Mutating a minibinder against a DUF2384 domain-containing protein

The surface covered by the binder ran from the target's N-terminal segment across neighbouring helices and loops, with nonpolar side chains in the middle and charged ones around the rim. The target was a DUF2384 domain-containing protein from Gammaproteobacteria, and the binder was a 73-residue minibinder that made most of its contacts through its second helix. All structures and outcomes here were computed, and none came from an assay.

Target sequence: METLKFDFIKVVSGGLITNNSNALEEITVATTGLKASSIFLLSKSLGWEQKLIAKTIGTTTRTLERHVKERKRLGINLSQNALEVARLSSIGISYFGDVKRWNEWLNTAHTQFDGKAPKEFLHTIRGRELIKRIINGLEYGFTA

Starting binder sequence: MSIREALEELEKKVEELINKEAKLYYEAERIAKKLGKGSKSSRYLQLIMFNIIMIEVELDNIEDIIEEILEEQ

Here is the predicted structure of the unmutated complex.
Amino acid sequence: METLKFDFIKVVSGGLITNNSNALEEITVATTGLKASSIFLLSKSLGWEQKLIAKTIGTTTRTLERHVKERKRLGINLSQNALEVARLSSIGISYFGDVKRWNEWLNTAHTQFDGKAPKEFLHTIRGRELIKRIINGLEYGFTA
Amino acid sequence: MSIREALEELEKKVEELINKEAKLYYEAERIAKKLGKGSKSSRYLQLIMFNIIMIEVELDNIEDIIEEILEEQ
């Protein structure tokens, strides 16, 4: 049991969907909106600081805290970004083996990221696509 | 005792469970830090910690349902 799958989609969706849920189920959840409290639970499960998760999905810690206090759901854009980050993290942990190794890779400067750490690119769609492509290349031996 | 008061008491007990599972999370984290990085035991402890988070997700869901009922009162 070296690699049990960590289902961060299940965390961030409050258990409504999983990594195995179909696209229509995911769209429905994103349209309804994720709970802001689920964003903080995702952050905790990843071992990330709240500032990192907030920046990654395109908001601030203060905005998320306000949504928690008011029990308001996130809009579709923030919800979709959070689901994408959860899926990317599931991929990352699947390759690297555990949360600590995933985080170490995210925090380490790489030439493939112009000498910067991959975490600096988490907040953009193209950055997340680049991270995913590079992990896929590592897994299958492809060069960037 | 009113239904509202009973629901508020139930919610208080859910919050107490949330506090207890949070302490359980930190205990598992401390044990994981003492084990070598990448060891099999350390990975199992990370899975334990993940499952503790899933318990908190369910308790948060329960709390949301209680709050929905209270808003109807």

The first mutant combined A22D and E56D. Binder A22, in the first helix, grazed target K44, while E56, in the second, packed on target L41 and formed a salt bridge with K44. The pair was predicted to lower affinity and was dropped. The mutant could not be placed reliably on the target. Aspartate may have been too short to replace glutamate, but either mutation could have been responsible.

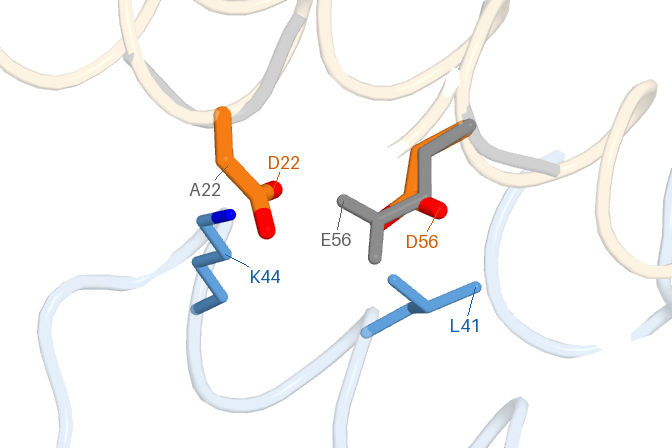
E56D and A22D laid onto the earlier design's pose near target L41 and K44, with old side chains gray, new ones orange and target residues blue. Throughout, dashed lines are the polar contacts of just the one model drawn; the text goes by what most predictions agree on, which may be fewer bonds.

F50W changed the middle of the binder's second helix, where phenylalanine lay against target F6, D7, F8, V11 and S45. The computed call was a loss of binding, and the starting design stayed. No trustworthy pose emerged, perhaps because tryptophan's larger ring system did not fit this enclosed site.

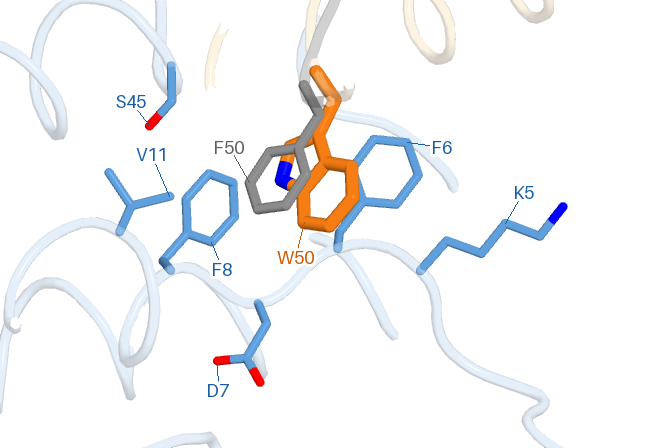
F50W beside target F6, D7, F8, V11 and S45.

R43K and E67Y lay at opposite ends of the same helix. Binder R43 brushed target E2, G97 and D98, and E67 packed on target R71. This mutant was predicted to bind better and became the best design so far. K43 only grazed D98, Y67 still packed on R71, and binder V57 gained contact with target L41. An aromatic ring can make a good partner for arginine, although the gain could not be assigned to either mutation.

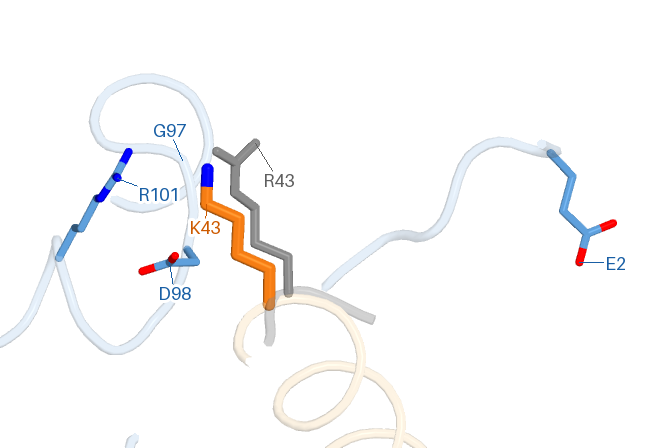
R43K beside target E2, G97, D98 and R101.

E56L replaced the binder glutamate that packed on target L41 and paired with K44. It was predicted to enhance affinity and was carried forward. Leucine gave up the salt bridge but stayed on L41. Elsewhere, binder Y44 and L47 gained contact with target M1, and Q46 with target L4. Exposed salt bridges often contribute little, so covering L41 with a nonpolar side chain was probably worth more.

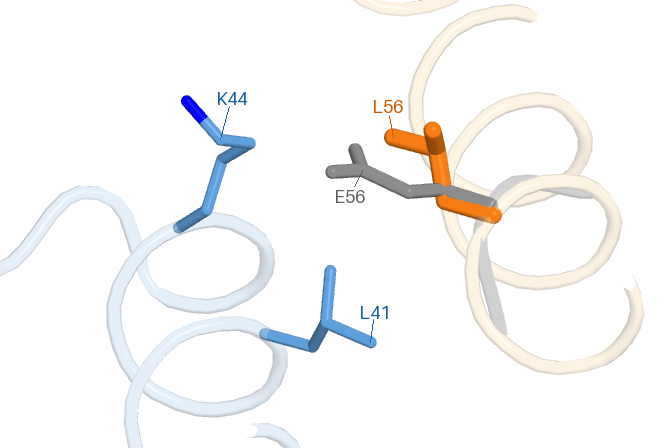
E56L beside target L41 and K44.

Next came A32D with E63D. Binder A32, late in the first helix, hydrogen-bonded through its backbone to target K100, and E63 had only slight contact with target R71. The prediction was a gain in binding, and both mutations joined the best design so far. D32 kept the backbone bond and added a salt bridge to K100, while D63 formed one with R71. Binder E11 also paired with R71, L35 made a backbone hydrogen bond to K100, and Q46 packed on target V99. Well-placed acids at these positively charged edges plausibly explained the gain.

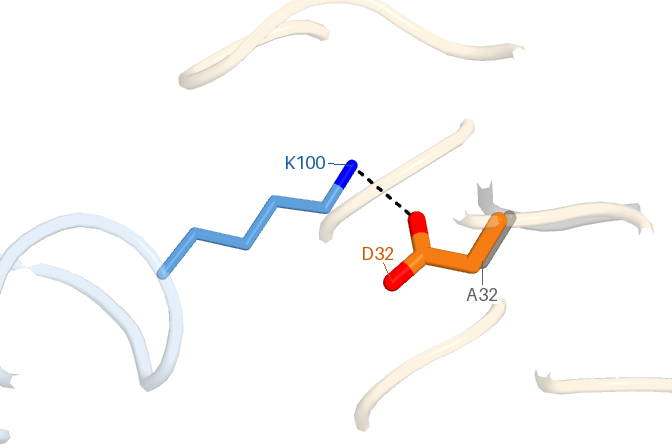
A32D beside target K100.

Y44H was paired with N61L. Binder Y44 had no consistent target contact in the best design so far, whereas N61 hydrogen-bonded to target K35 and the backbone of G14. The mutant was expected to bind worse and was set aside. H44 packed on target M1, but L61 merely brushed K35, and binder V57 lost target L41. The missing hydrogen bonds were the likelier cause.

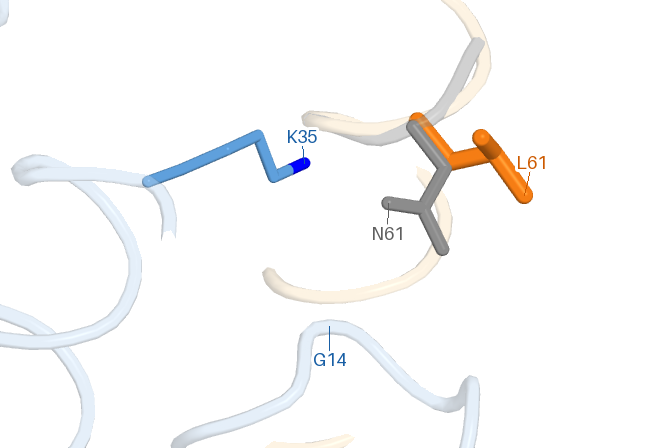
N61L beside target G14 and K35.

D32I and V57A changed the binder aspartate bound to target K100 and the valine packed on target V11, G14 and L41. Predicted affinity fell sharply, and neither was kept. I32 made no lasting contact, A57 hardly reached L41, and binder L35 and S42 lost their hydrogen bonds to K100. The mutant probably both loosened the polar edge and left a gap in the nonpolar centre.

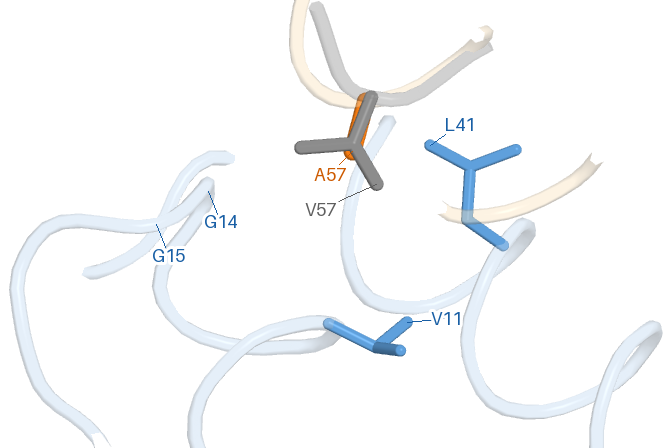
V57A beside target V11, G14, G15 and L41.

N61L was then made alone, replacing the binder amide that bonded to target G14 and K35. The computed call was a loss, and the mutation was discarded. Again leucine only grazed K35, and binder V57 lost target L41. N61L was thus unfavorable without Y44H, presumably because leucine, though similar in size to asparagine, has no side-chain group that can hydrogen-bond.

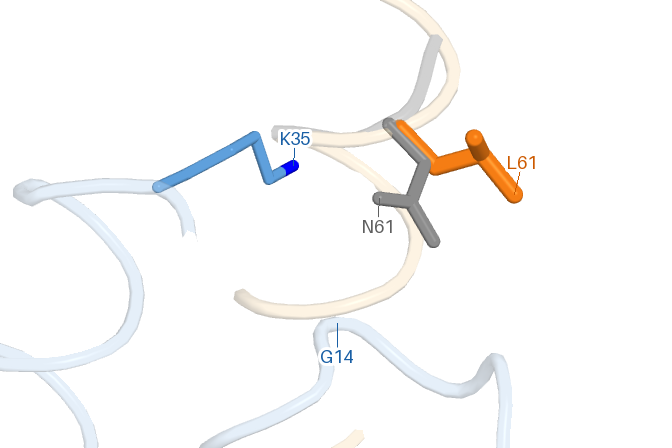
N61L as a single mutation, beside target G14 and K35.

The next mutant carried Q46R and D63N. Binder Q46 packed on target L4, F6, D98 and V99 and hydrogen-bonded to D98 and the V99 backbone, while D63 paired with target R71. It was predicted to bind far worse and was dropped. R46 formed a salt bridge with D98 but lost the other partners and sat near the like charge of target K100. N63 scarcely reached R71, and binder L35 and K37 lost contacts with K100. One new charge pair apparently could not offset these losses.

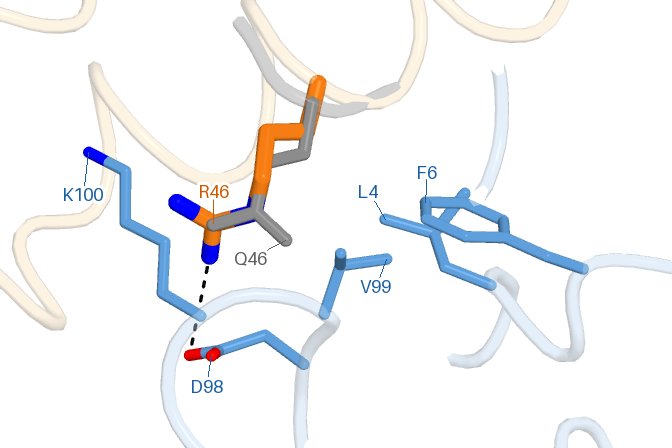
Q46R beside target L4, F6, D98, V99 and K100.

E11L and F50Y altered the binder's first-helix salt bridge to target R71 and the ring lying on target F6, D7, F8 and V11. Affinity was predicted to be roughly preserved, and the best design so far stood. L11 made no regular contact. Y50 kept F6 and V11, lost F8, and hydrogen-bonded to the D7 backbone. Unless the effects cancelled, the E11 salt bridge was dispensable and tyrosine was an acceptable substitute.

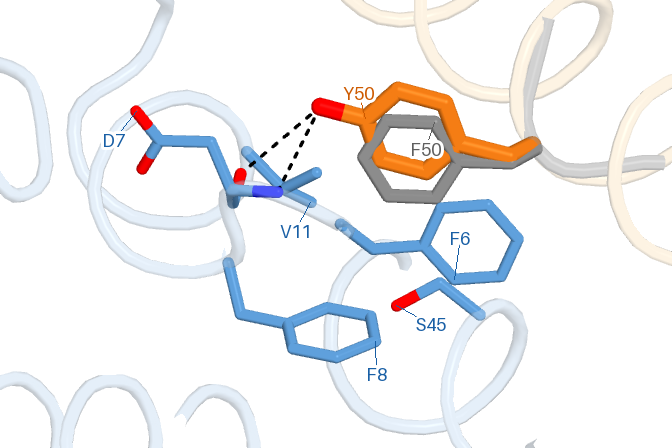
F50Y beside target F6, D7, F8, V11 and S45.

F50K came with M54L, changing that same ring and, one turn along, the binder methionine on target K10 and V11. The call was a large loss of predicted binding, so neither was retained. K50 touched only target F6, and L54 also shifted onto F6. A flexible, charged lysine was probably a poor cover for this nonpolar patch, though M54L may have contributed.

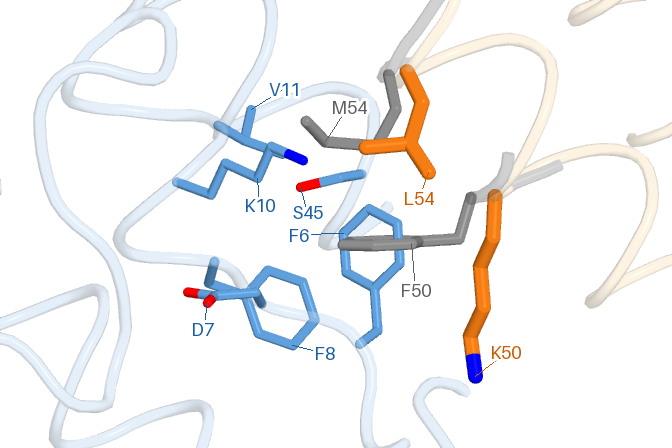
F50K and M54L beside target F6, F8, K10 and V11.

Q46R was next combined with F50N. Binder Q46 had spanned target L4, F6, D98 and V99, and F50 had covered F6, D7, F8 and V11. The mutant was modelled as binding much worse and was dropped. R46 held only V99 and N50 only F6, while binder K43 lost target E2 and L4. Asparagine was likely too small and polar to replace the ring, and arginine did not reproduce glutamine's hydrogen bonds.

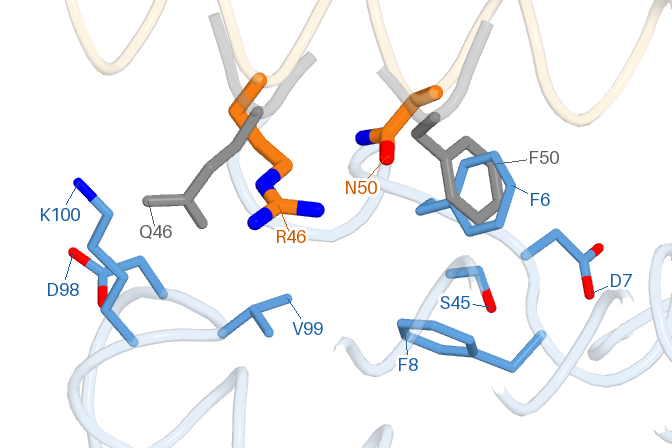
Q46R and F50N beside target F6, F8, D98, V99 and K100.

F50K and L56A changed the binder ring on target F6, D7, F8 and V11 and the leucine on target L41. The pair was predicted to reduce affinity greatly and was not kept. K50 again reached only F6, and A56 made slight contact with L41. Both mutations removed nonpolar packing, so either could have driven the result.

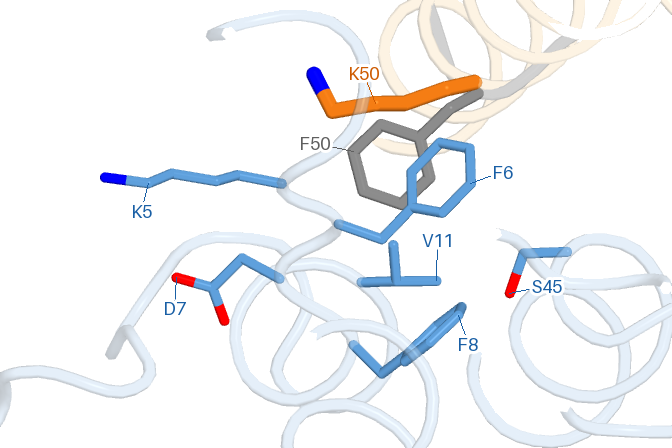
F50K beside target F6, D7, F8, V11 and S45.

G36W and V57Q involved a binder loop glycine that grazed target K100 and the valine on target V11, G14 and L41. The computed result was a heavy loss of binding, and the pair was discarded. W36 still only grazed K100, while Q57 kept G14 and L41 but lost V11. A polar amide may have suited this site poorly, and replacing glycine may also have strained the loop.

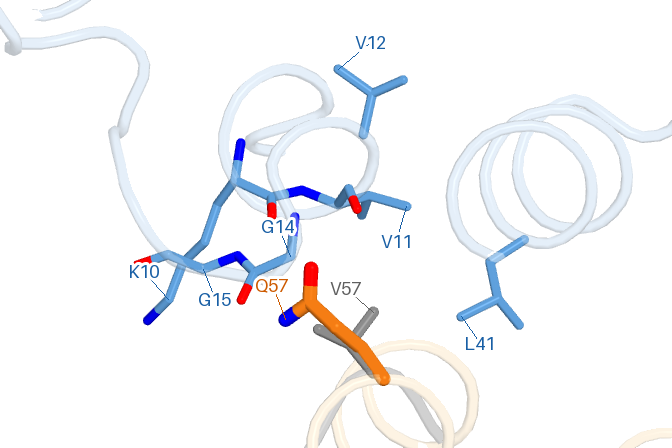
V57Q beside target V11, G14, G15 and L41.

V57H alone put an imidazole where the binder valine met target V11, G14 and L41. It was predicted to bind far worse and was dropped. Its pose was too uncertain to give contacts, but histidine's bulk and polarity were both plausible causes.

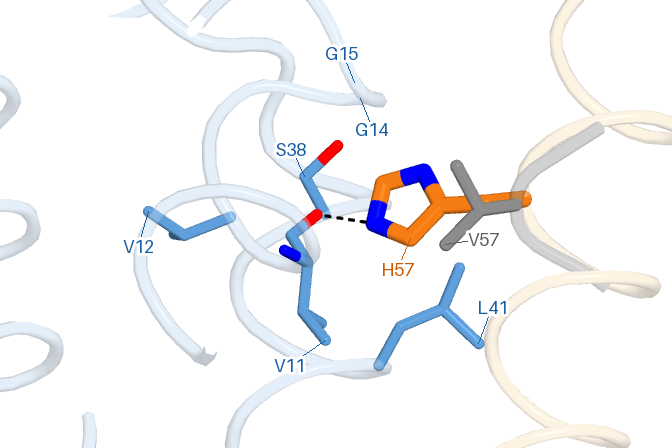
V57H beside target V11, G14, S38 and L41.

V57F placed a nonpolar ring at the same binder position, facing target V11, G14 and L41. Predicted affinity dropped steeply, and valine stayed. This mutant also lacked a dependable pose. Nonpolar character was apparently not enough: a helix lying close against a target glycine probably left no room for a ring.

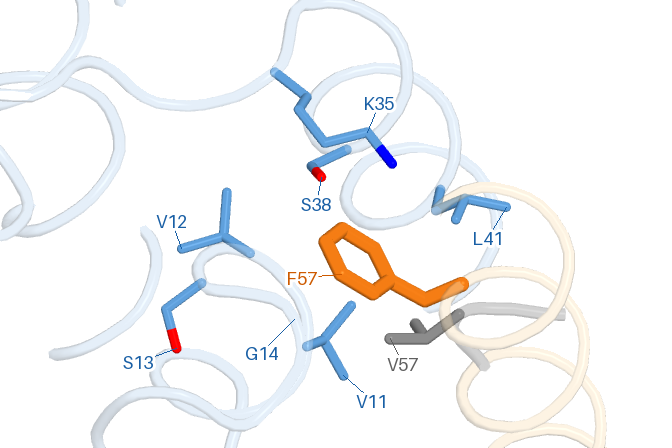
V57F beside target V11, G14, K35, S38 and L41.

K43V was paired with Y67E. Binder K43 now hydrogen-bonded to the target E2 backbone and packed on L4 and D98, close to the like charge of R101, while Y67 packed on target R71. The computed call was weaker binding, and neither was kept. V43 touched only D98. E67 formed a salt bridge with R71, but binder D63 and D64 lost theirs. The extra acid may simply have competed for the arginine, while valine lacked lysine's reach.

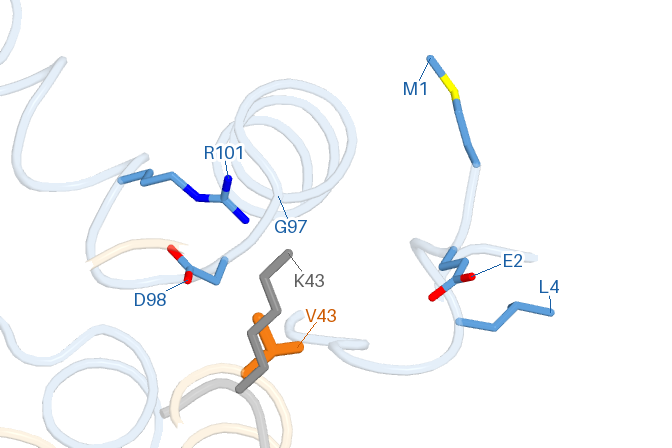
K43V beside target E2, L4, D98 and R101.

K43R and D63E restored the binder's starting residues where lysine contacted target E2, L4 and D98 and aspartate paired with target R71. The mutant was expected to bind about as well and was not adopted. R43 packed only on L4, and E63 had no stable contact. The lost contacts did not explain the unchanged outcome, which hinted that Y67 and D32 had mattered more in their respective pairs.

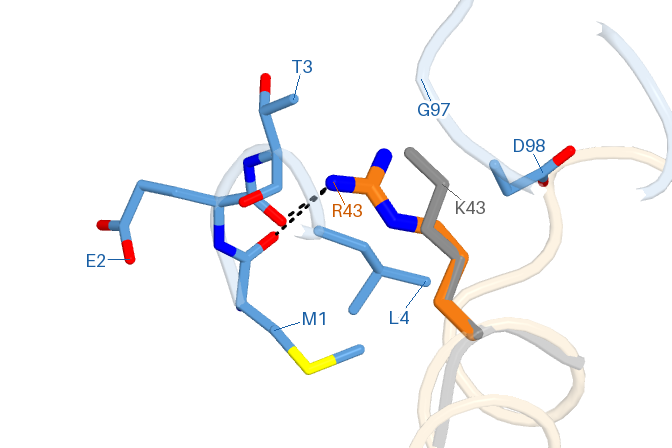
K43R beside target E2, L4 and D98.

The best design overall carried A32D, R43K, E56L, E63D and E67Y. It had a confidently modelled interface and was predicted to bind far better than the start.

Final binder sequence: MSIREALEELEKKVEELINKEAKLYYEAERIDKKLGKGSKSSKYLQLIMFNIIMILVELDNIDDIIYEILEEQ

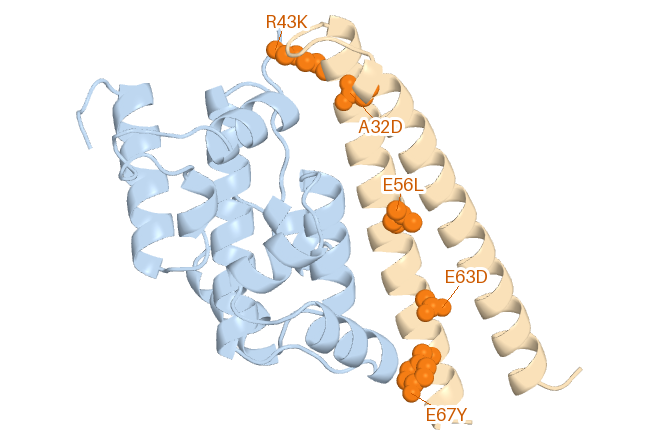
The whole final complex, with the target pale blue, the binder pale orange and side chains that differ from the start as orange spheres.

Against this target, the predictions favored a closely fitted nonpolar centre on the binder's second helix. Binder position 50 suited phenylalanine, or probably tyrosine, over target F6 and V11, but not tryptophan, and mutants with lysine or asparagine there fared badly. Position 57 preferred compact valine against target V11, G14 and L41, with rings strongly disfavored. Position 56 did better with leucine on target L41 than with a charged glutamate.

Around that centre, the predictions favored neutral amides at binder 46 and 61, bonding to the target backbone at V99 and G14. Leucine at 61 was disfavored, as were both mutants with arginine at 46. At the rim, the best design placed binder D32 by target K100, D60 and D64 by target K35, and Y67 on target R71, with a long basic residue at binder 43 and either acid tolerated at 63. Trading packing or hydrogen bonds for an extra salt bridge was not favored.